# Minibinder variants against a Stage 0 sporulation protein A homolog

The target is a Stage 0 sporulation protein A homolog from Bacillota.

Target sequence: MSTILLVEDNPHIMKINSSCLSMEDYSVLEAADAAQCRYMLSNNDVDLVILDIMLPDGDGISLCREIKAKYDIPILFLSALSENDDIITALRAGGDDYLPKPYDIQVLIARVEARLRSVRKDKRYISFGRLRLDTVSMAAYFADNDLLTTQKEFSILLMLARNIGSTVPKAELYENVWGLPYSDNANALFTAVSRLNKKLDDNKADVTITYERGKGYALESI

Starting binder sequence: RAYGSVGGYDLTIYAYSPETSDEVNPLDFNQRDILAIIENMLNGINSYDSDEYRLYYARRKGTKLAFSILDKKSGIDYLFLVDARRNQ

Structure prediction before any mutation:
Amino acid sequence: MSTILLVEDNPHIMKINSSCLSMEDYSVLEAADAAQCRYMLSNNDVDLVILDIMLPDGDGISLCREIKAKYDIPILFLSALSENDDIITALRAGGDDYLPKPYDIQVLIARVEARLRSVRKDKRYISFGRLRLDTVSMAAYFADNDLLTTQKEFSILLMLARNIGSTVPKAELYENVWGLPYSDNANALFTAVSRLNKKLDDNKADVTITYERGKGYALESI
Amino acid sequence: RAYGSVGGYDLTIYAYSPETSDEVNPLDFNQRDILAIIENMLNGINSYDSDEYRLYYARRKGTKLAFSILDKKSGIDYLFLVDARRNQ
């Protein structure tokens, strides 16, 4: 079970974030200021810190530097600051991710999950041809146009894009994307690939999903 | 916050504006729709689309529910937190 420390002085934001993260089976610790943050870090094993840049007793960027000097813990900033220079300053202080306010709670949850799950190389974007996959937002683009993929369609693309030059067996693809045992009647996978190829074709993409009987699916250049 | 009942559960309902994160009054929403969403979720149904609202985030853990609705008239997404306790 992963432990998240929320550092936030707004009680409504605290209640929202703490409630929703607890529903995702995280252990959630709360700190309303920098002093409480230091206390919680000293007394608990924390796996990720969510840190508001604006705190009543100090500045969150300075706190991030202090935490990074002492702990090897990912830090996700929350901020009303939206300018590129502010984002750059927070990331240069050691922040691992940045989420401007206002945000969808689903996006906060997705970023926390991705940061805690991933010990792999931190590649946010995966590209093949002009196809670009944003692994943080779970969005697929071709030539800067959003393909408007469903969650299943994005996961199919992502798995195939990570296996360029190979085929992915249909059972492996289905089980990884649906989280269910593969069935001989895999209509859901066939339908999803067909819809996804139509979205690629409608956007005149330079890539397509191919199927080789007996081997599986692949993402290929046209 | 507001209180209610549906399907053998007593409810404590909180609603929040995403723009300010401030608590808003759950009674300012169409109560039939809100209670229908809660009852659906308690029965494992995580979809709802009425003339006024579309449900697009729904999560349940035990007696706790979280969901977001799009208010079709304003275009604003609201987050609801609900504690549903059996009244038996």

All structures and binding outcomes here are computed predictions, not measurements.

## Variant 1

Problem: What does tyrosine in place of the binder's Lys61 do?

Solution: Predicted binding is greatly reduced. Lys61 forms a salt bridge with target Asp25, hydrogen-bonds to the backbone of target Ser22 and rests against target Met23. The variant cannot be placed reliably, probably because tyrosine lacks the positive charge.

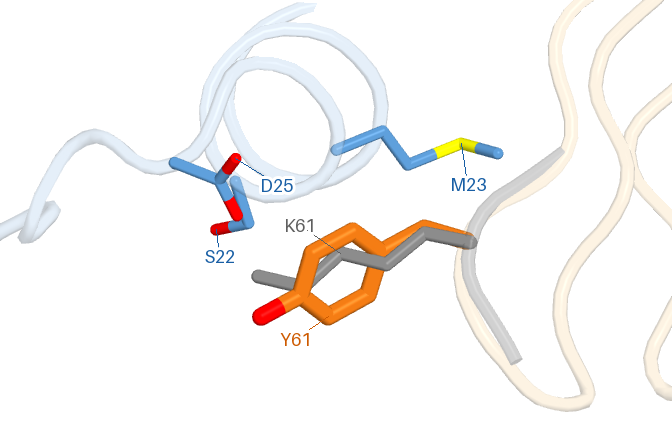
Tyrosine (orange) in place of Lys61 (gray), overlaid on the earlier pose, with target Ser22, Met23 and Asp25 (blue). Here and below, any dashes link polar atoms that lie close in one sampled model; the text follows the consensus of the predictions, so the two can differ.

## Variant 2

Problem: How does glycine in place of Pro18 fare?

Solution: It is predicted to improve binding greatly and enters the working design. Either loop residue only grazes target Pro102, but binder Leu79 gains contact with target Ile105, and a like-charge approach between binder Asp77 and target Asp104 disappears. A more flexible loop may let the binder settle better.

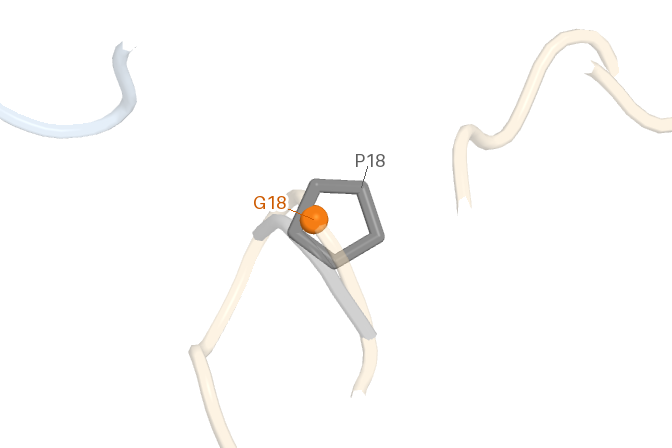
Glycine in place of Pro18, with no target residue near enough to draw.

## Variant 3

Problem: What about asparagine in place of Tyr57 and alanine in place of Ser68?

Solution: The pair is expected to hurt badly. Tyr57, on strand 3, lies against target Ile105, Gln106 and Ile109, while Ser68 only brushes that Ile105. No dependable complex emerges. Losing the aromatic ring is the likelier cause, though neither mutation is tested alone.

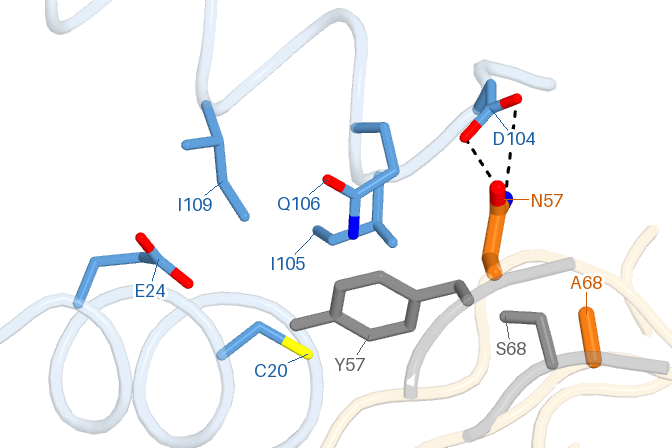
Asparagine in place of Tyr57 and alanine in place of Ser68, near target Ile105, Gln106 and Ile109.

## Variant 4

Problem: What follows from isoleucine in place of Glu19?

Solution: Predicted binding is essentially unchanged, and Glu19 stays. Both loop side chains hardly reach target Pro102. A new hydrogen bond from binder Arg59 to the backbone of target Met23 brings no evident benefit.

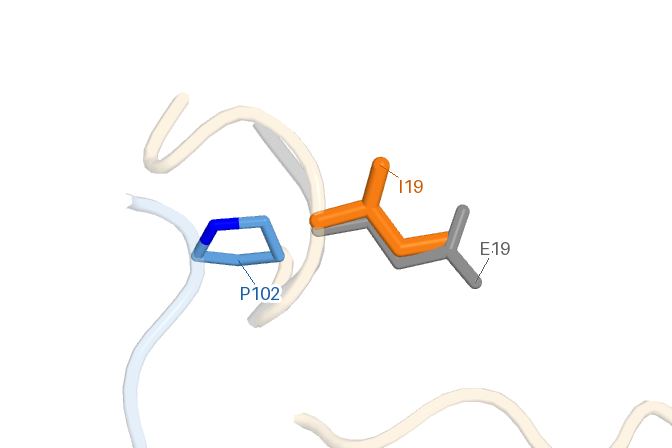
Isoleucine in place of Glu19, beside target Pro102.

## Variant 5

Problem: How do glutamate in place of Tyr14 and valine in place of Tyr56 fare?

Solution: They are predicted to be tolerated but are not kept. Position 14 loses most of its contact with target Lys15, suggesting that this contact is dispensable. Position 56 hydrogen-bonds to target Gln106 through its backbone, as it still does with valine.

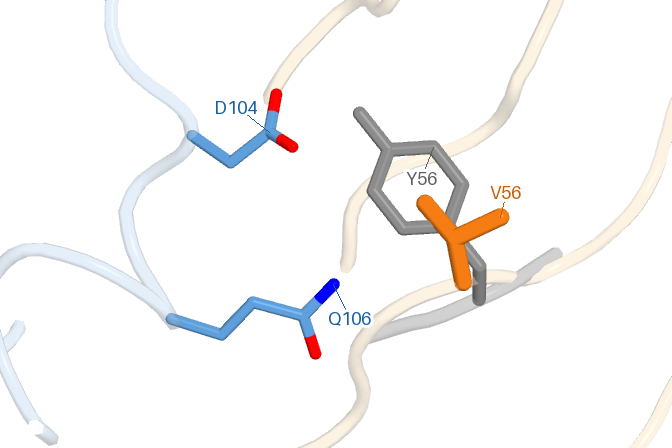
Valine in place of Tyr56, with target Asp104 and Gln106.

## Variant 6

Problem: What happens with arginine in place of Glu19 and methionine in place of Leu81?

Solution: Together they are predicted to impair binding severely. Position 19 remains peripheral. On strand 5, Leu81 meets target Lys15 and Ser19, whereas methionine meets target Lys15 and Ile16. Binder Leu79 loses target Ile105 and binder Asp77 again nears target Asp104, suggesting an unfavorable shift.

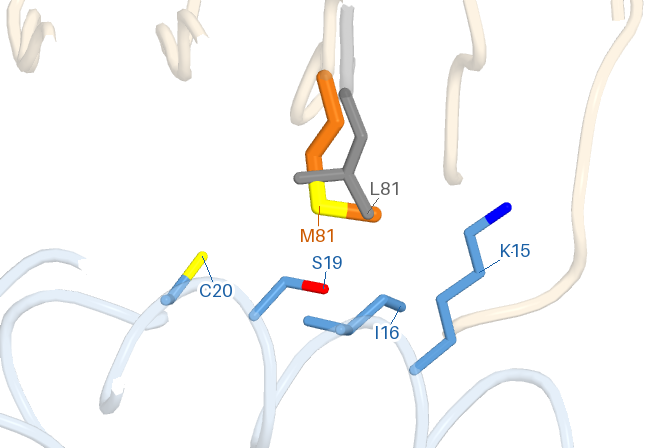
Methionine in place of Leu81, with target Lys15, Ile16, Ser19 and Cys20.

## Variant 7

Problem: What do histidine in place of Ser21 and tyrosine in place of Leu81 do?

Solution: They are predicted to be very damaging, leaving the binder's placement uncertain. Loop residue Ser21 fits against target Ile13, and Leu81 against target Lys15 and Ser19. Either ring may be too bulky for this helical surface.

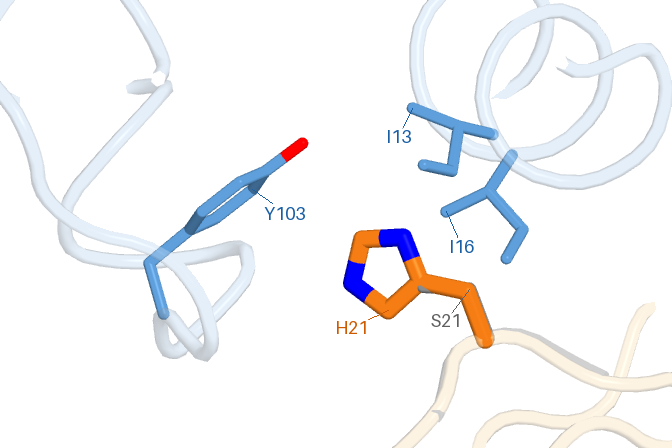
Histidine in place of Ser21, overlaid on the earlier pose, with target Ile13, Ile16 and Tyr103.

## Variant 8

Problem: What about leucine in place of Gly18 and lysine in place of Asp77?

Solution: Predicted binding is improved, and both join the working design. Leu18 reaches the hydrophobic target residues Ile16 and Ile105. Lys77, on strand 5, forms a salt bridge with target Asp104, where aspartate had no steady contact. Both changes plausibly contribute, but their shares cannot be separated.

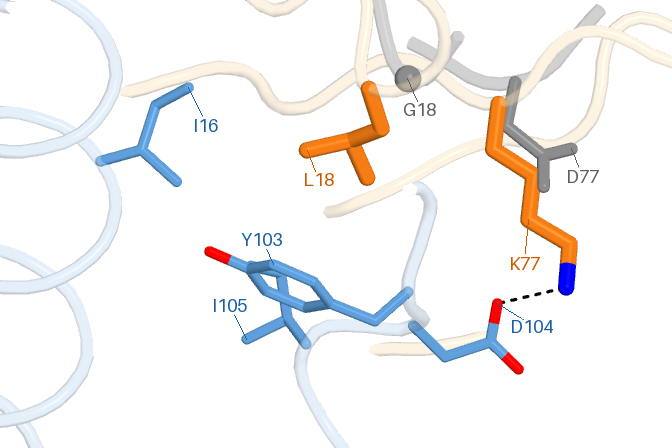
Leucine in place of Gly18 and lysine in place of Asp77, with target Ile16, Asp104 and Ile105.

## Variant 9

Problem: How does asparagine in place of Ser17 fare?

Solution: It is predicted to be harmless but no better, so Ser17 remains. Neither side chain at this strand 2 position holds a lasting contact with the target.

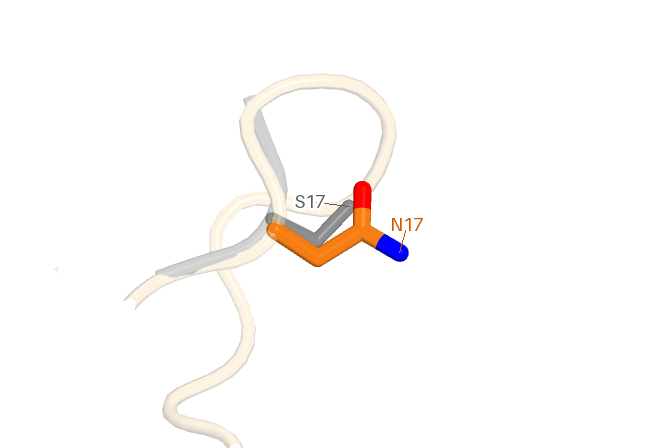
Asparagine in place of Ser17, with no target residue near enough to draw.

## Variant 10

Problem: What follows from leucine in place of Tyr16 and tryptophan in place of Asp22?

Solution: The pair is expected to hurt. Leu16 still meets target His12 and Ile16, perhaps less fully than the ring does. Trp22 gives up a faint contact with target His12, and binder Leu18 loses target Ile105. New contacts from binder Tyr14 apparently do not compensate.

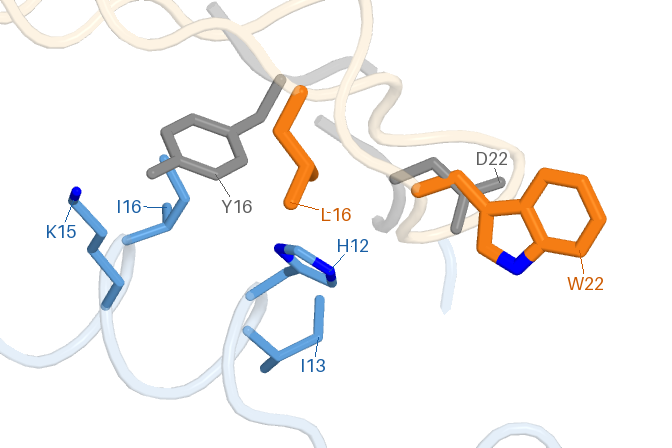
Leucine in place of Tyr16 and tryptophan in place of Asp22, with target His12 and Ile16.

## Variant 11

Problem: What happens with glutamate in place of Lys64 and aspartate in place of Leu81?

Solution: Predicted binding is sharply reduced, with no trustworthy bound arrangement. Lys64, on strand 4, leans on target Met23, and Leu81 covers target Lys15 and Ser19. Carboxylates are costly to bury, which could explain the loss at either site.

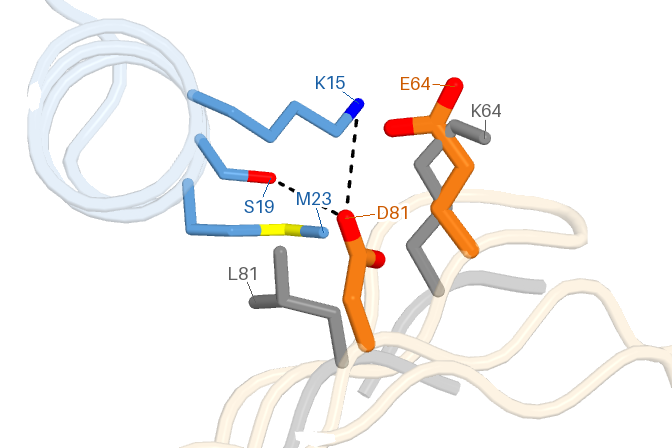
Glutamate in place of Lys64 and aspartate in place of Leu81, with target Lys15, Ser19 and Met23.

## Variant 12

Problem: What do glutamate in place of Tyr16 and leucine in place of Tyr56 do?

Solution: They are predicted to be very harmful, and the modeled complex is unreliable. Tyr56 only skims target Asp104 and Gln106, so suspicion falls on position 16, where a charge replaces the ring covering target His12 and Ile16.

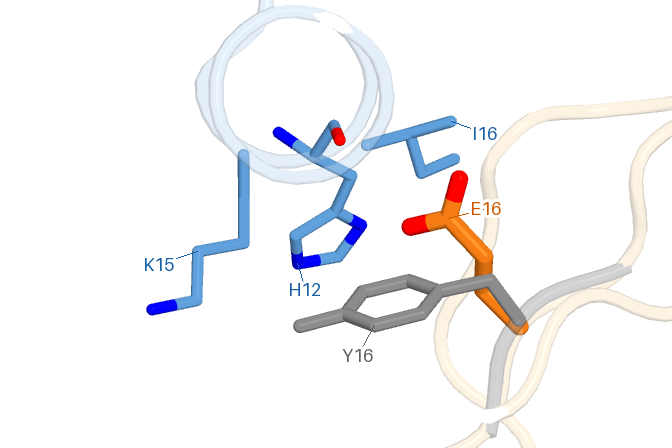
Glutamate in place of Tyr16, overlaid on the earlier pose, with target His12, Lys15 and Ile16.

## Variant 13

Problem: How does methionine in place of Leu81 fare alone?

Solution: It is predicted to impair binding. Both residues touch target Lys15 and Ser19, so the contacts do not explain the loss. Branched leucine may fit more snugly than flexible methionine.

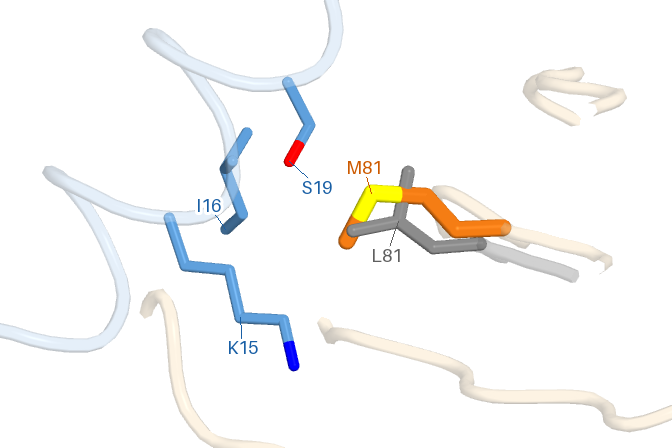
Methionine in place of Leu81, with target Lys15, Ile16 and Ser19.

## Variant 14

Problem: What about threonine in place of Glu23 and proline in place of Lys77?

Solution: This combination is expected to hurt greatly. Loop position 23 trades a backbone hydrogen bond to target His12 for simple packing. Pro77 loses the salt bridge with target Asp104 and, lacking a backbone amide hydrogen, may also disturb strand 5.

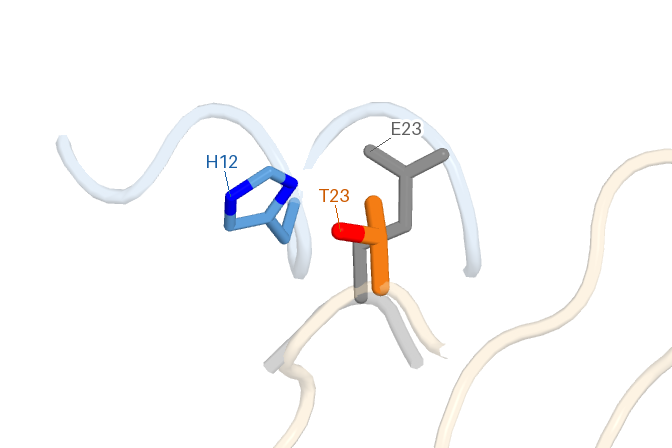
Threonine in place of Glu23, beside target His12.

## Variant 15

Problem: What follows from glycine in place of Leu79 and isoleucine in place of Leu81?

Solution: Predicted binding is heavily reduced, and the binder finds no convincing seat. Glycine removes the side chain that meets target Ile16 and Cys20, probably leaving a cavity. Isoleucine branches nearer the backbone and may fit target Lys15 and Ser19 less well.

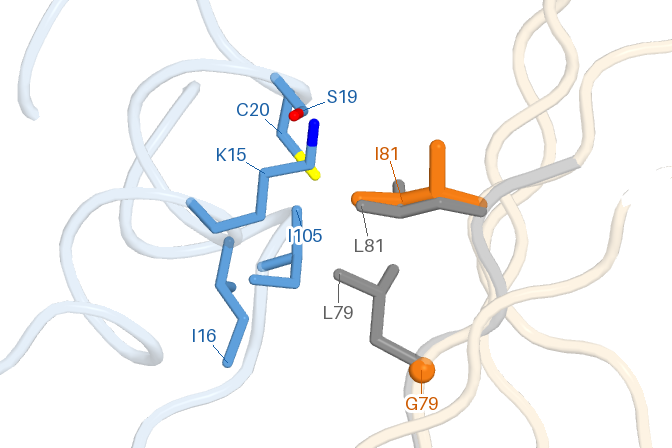
Glycine in place of Leu79 and isoleucine in place of Leu81, overlaid on the earlier pose, with target Lys15, Ile16, Ser19 and Cys20.

## Variant 16

Problem: What happens with valine in place of Tyr56 and isoleucine in place of Arg59?

Solution: The pair is predicted to be advantageous and enters the working design. Val56 has only a glancing contact with target Gln106. Ile59 gives up the salt bridge with target Glu24 but lies against both that residue and target Met23. These beta-branched residues may steady strand 3, though neither is tested alone.

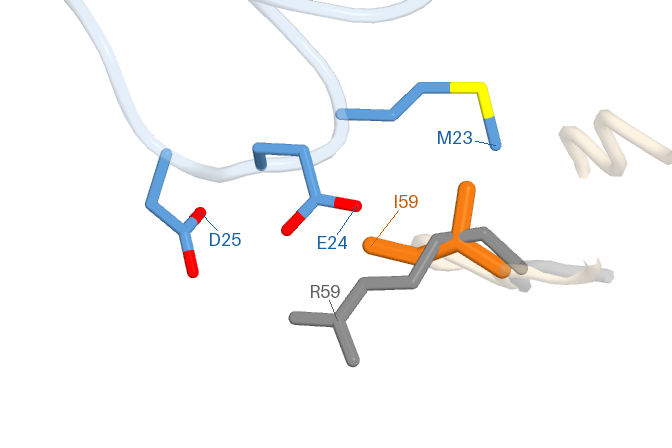
Isoleucine in place of Arg59, with target Met23, Glu24 and Asp25.

## Variant 17

Problem: What do arginine in place of Tyr3 and arginine in place of Ile59 do?

Solution: Predicted binding is about the same, and the working design stands. Position 3 makes no steady target contact. Arg59 restores the salt bridge with target Glu24, while binder Tyr57 loses its hydrogen bond to that residue. Position 59 thus seems to accept either side chain, hinting that Val56 matters in the previous gain.

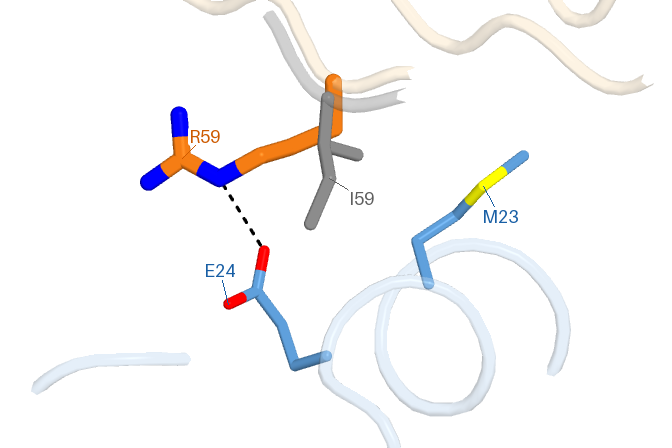
Arginine in place of Ile59, with target Met23 and Glu24.

## The best design and what the predictions favor

Variant 16 is the best overall, with predicted binding far better than the start. It carries leucine in place of Pro18, valine in place of Tyr56, isoleucine in place of Arg59 and lysine in place of Asp77.

Final binder sequence: RAYGSVGGYDLTIYAYSLETSDEVNPLDFNQRDILAIIENMLNGINSYDSDEYRLVYAIRKGTKLAFSILDKKSGIKYLFLVDARRNQ

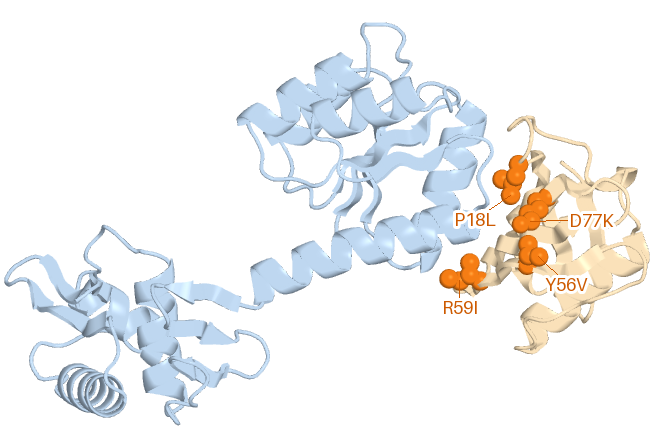
The final complex, with the target pale blue, the binder pale orange and side chains that differ from the start as orange spheres.

The predictions favor a largely hydrophobic sheet laid against the target's helices. Aromatic Tyr16 covers target His12 and Ile16, and Tyr57 meets target Ile105. Leu79 lies against target Ile16, Cys20 and Ile105, and Leu81 against target Lys15 and Ser19. In the binder's loop, small Ser21 sits by target Ile13, and position 18 does better with glycine, or with leucine alongside Lys77, than with proline.

Around this core, they favor positive charges facing the target's aspartates: Lys61 for target Asp25 and Lys77 for target Asp104. Binder Lys64, Ala66 and either isoleucine or arginine at 59 surround target Met23. Binder positions 3, 14, 17 and 19 tolerate at least one substitution each.

The predictions argue against replacing Lys61 with tyrosine or altering Leu81, where even methionine is expected to hurt. With less certainty, because the mutations come in pairs, they also disfavor shrinking Tyr16, Tyr57 or Leu79, putting acidic side chains on the packing face, and placing proline in strand 5.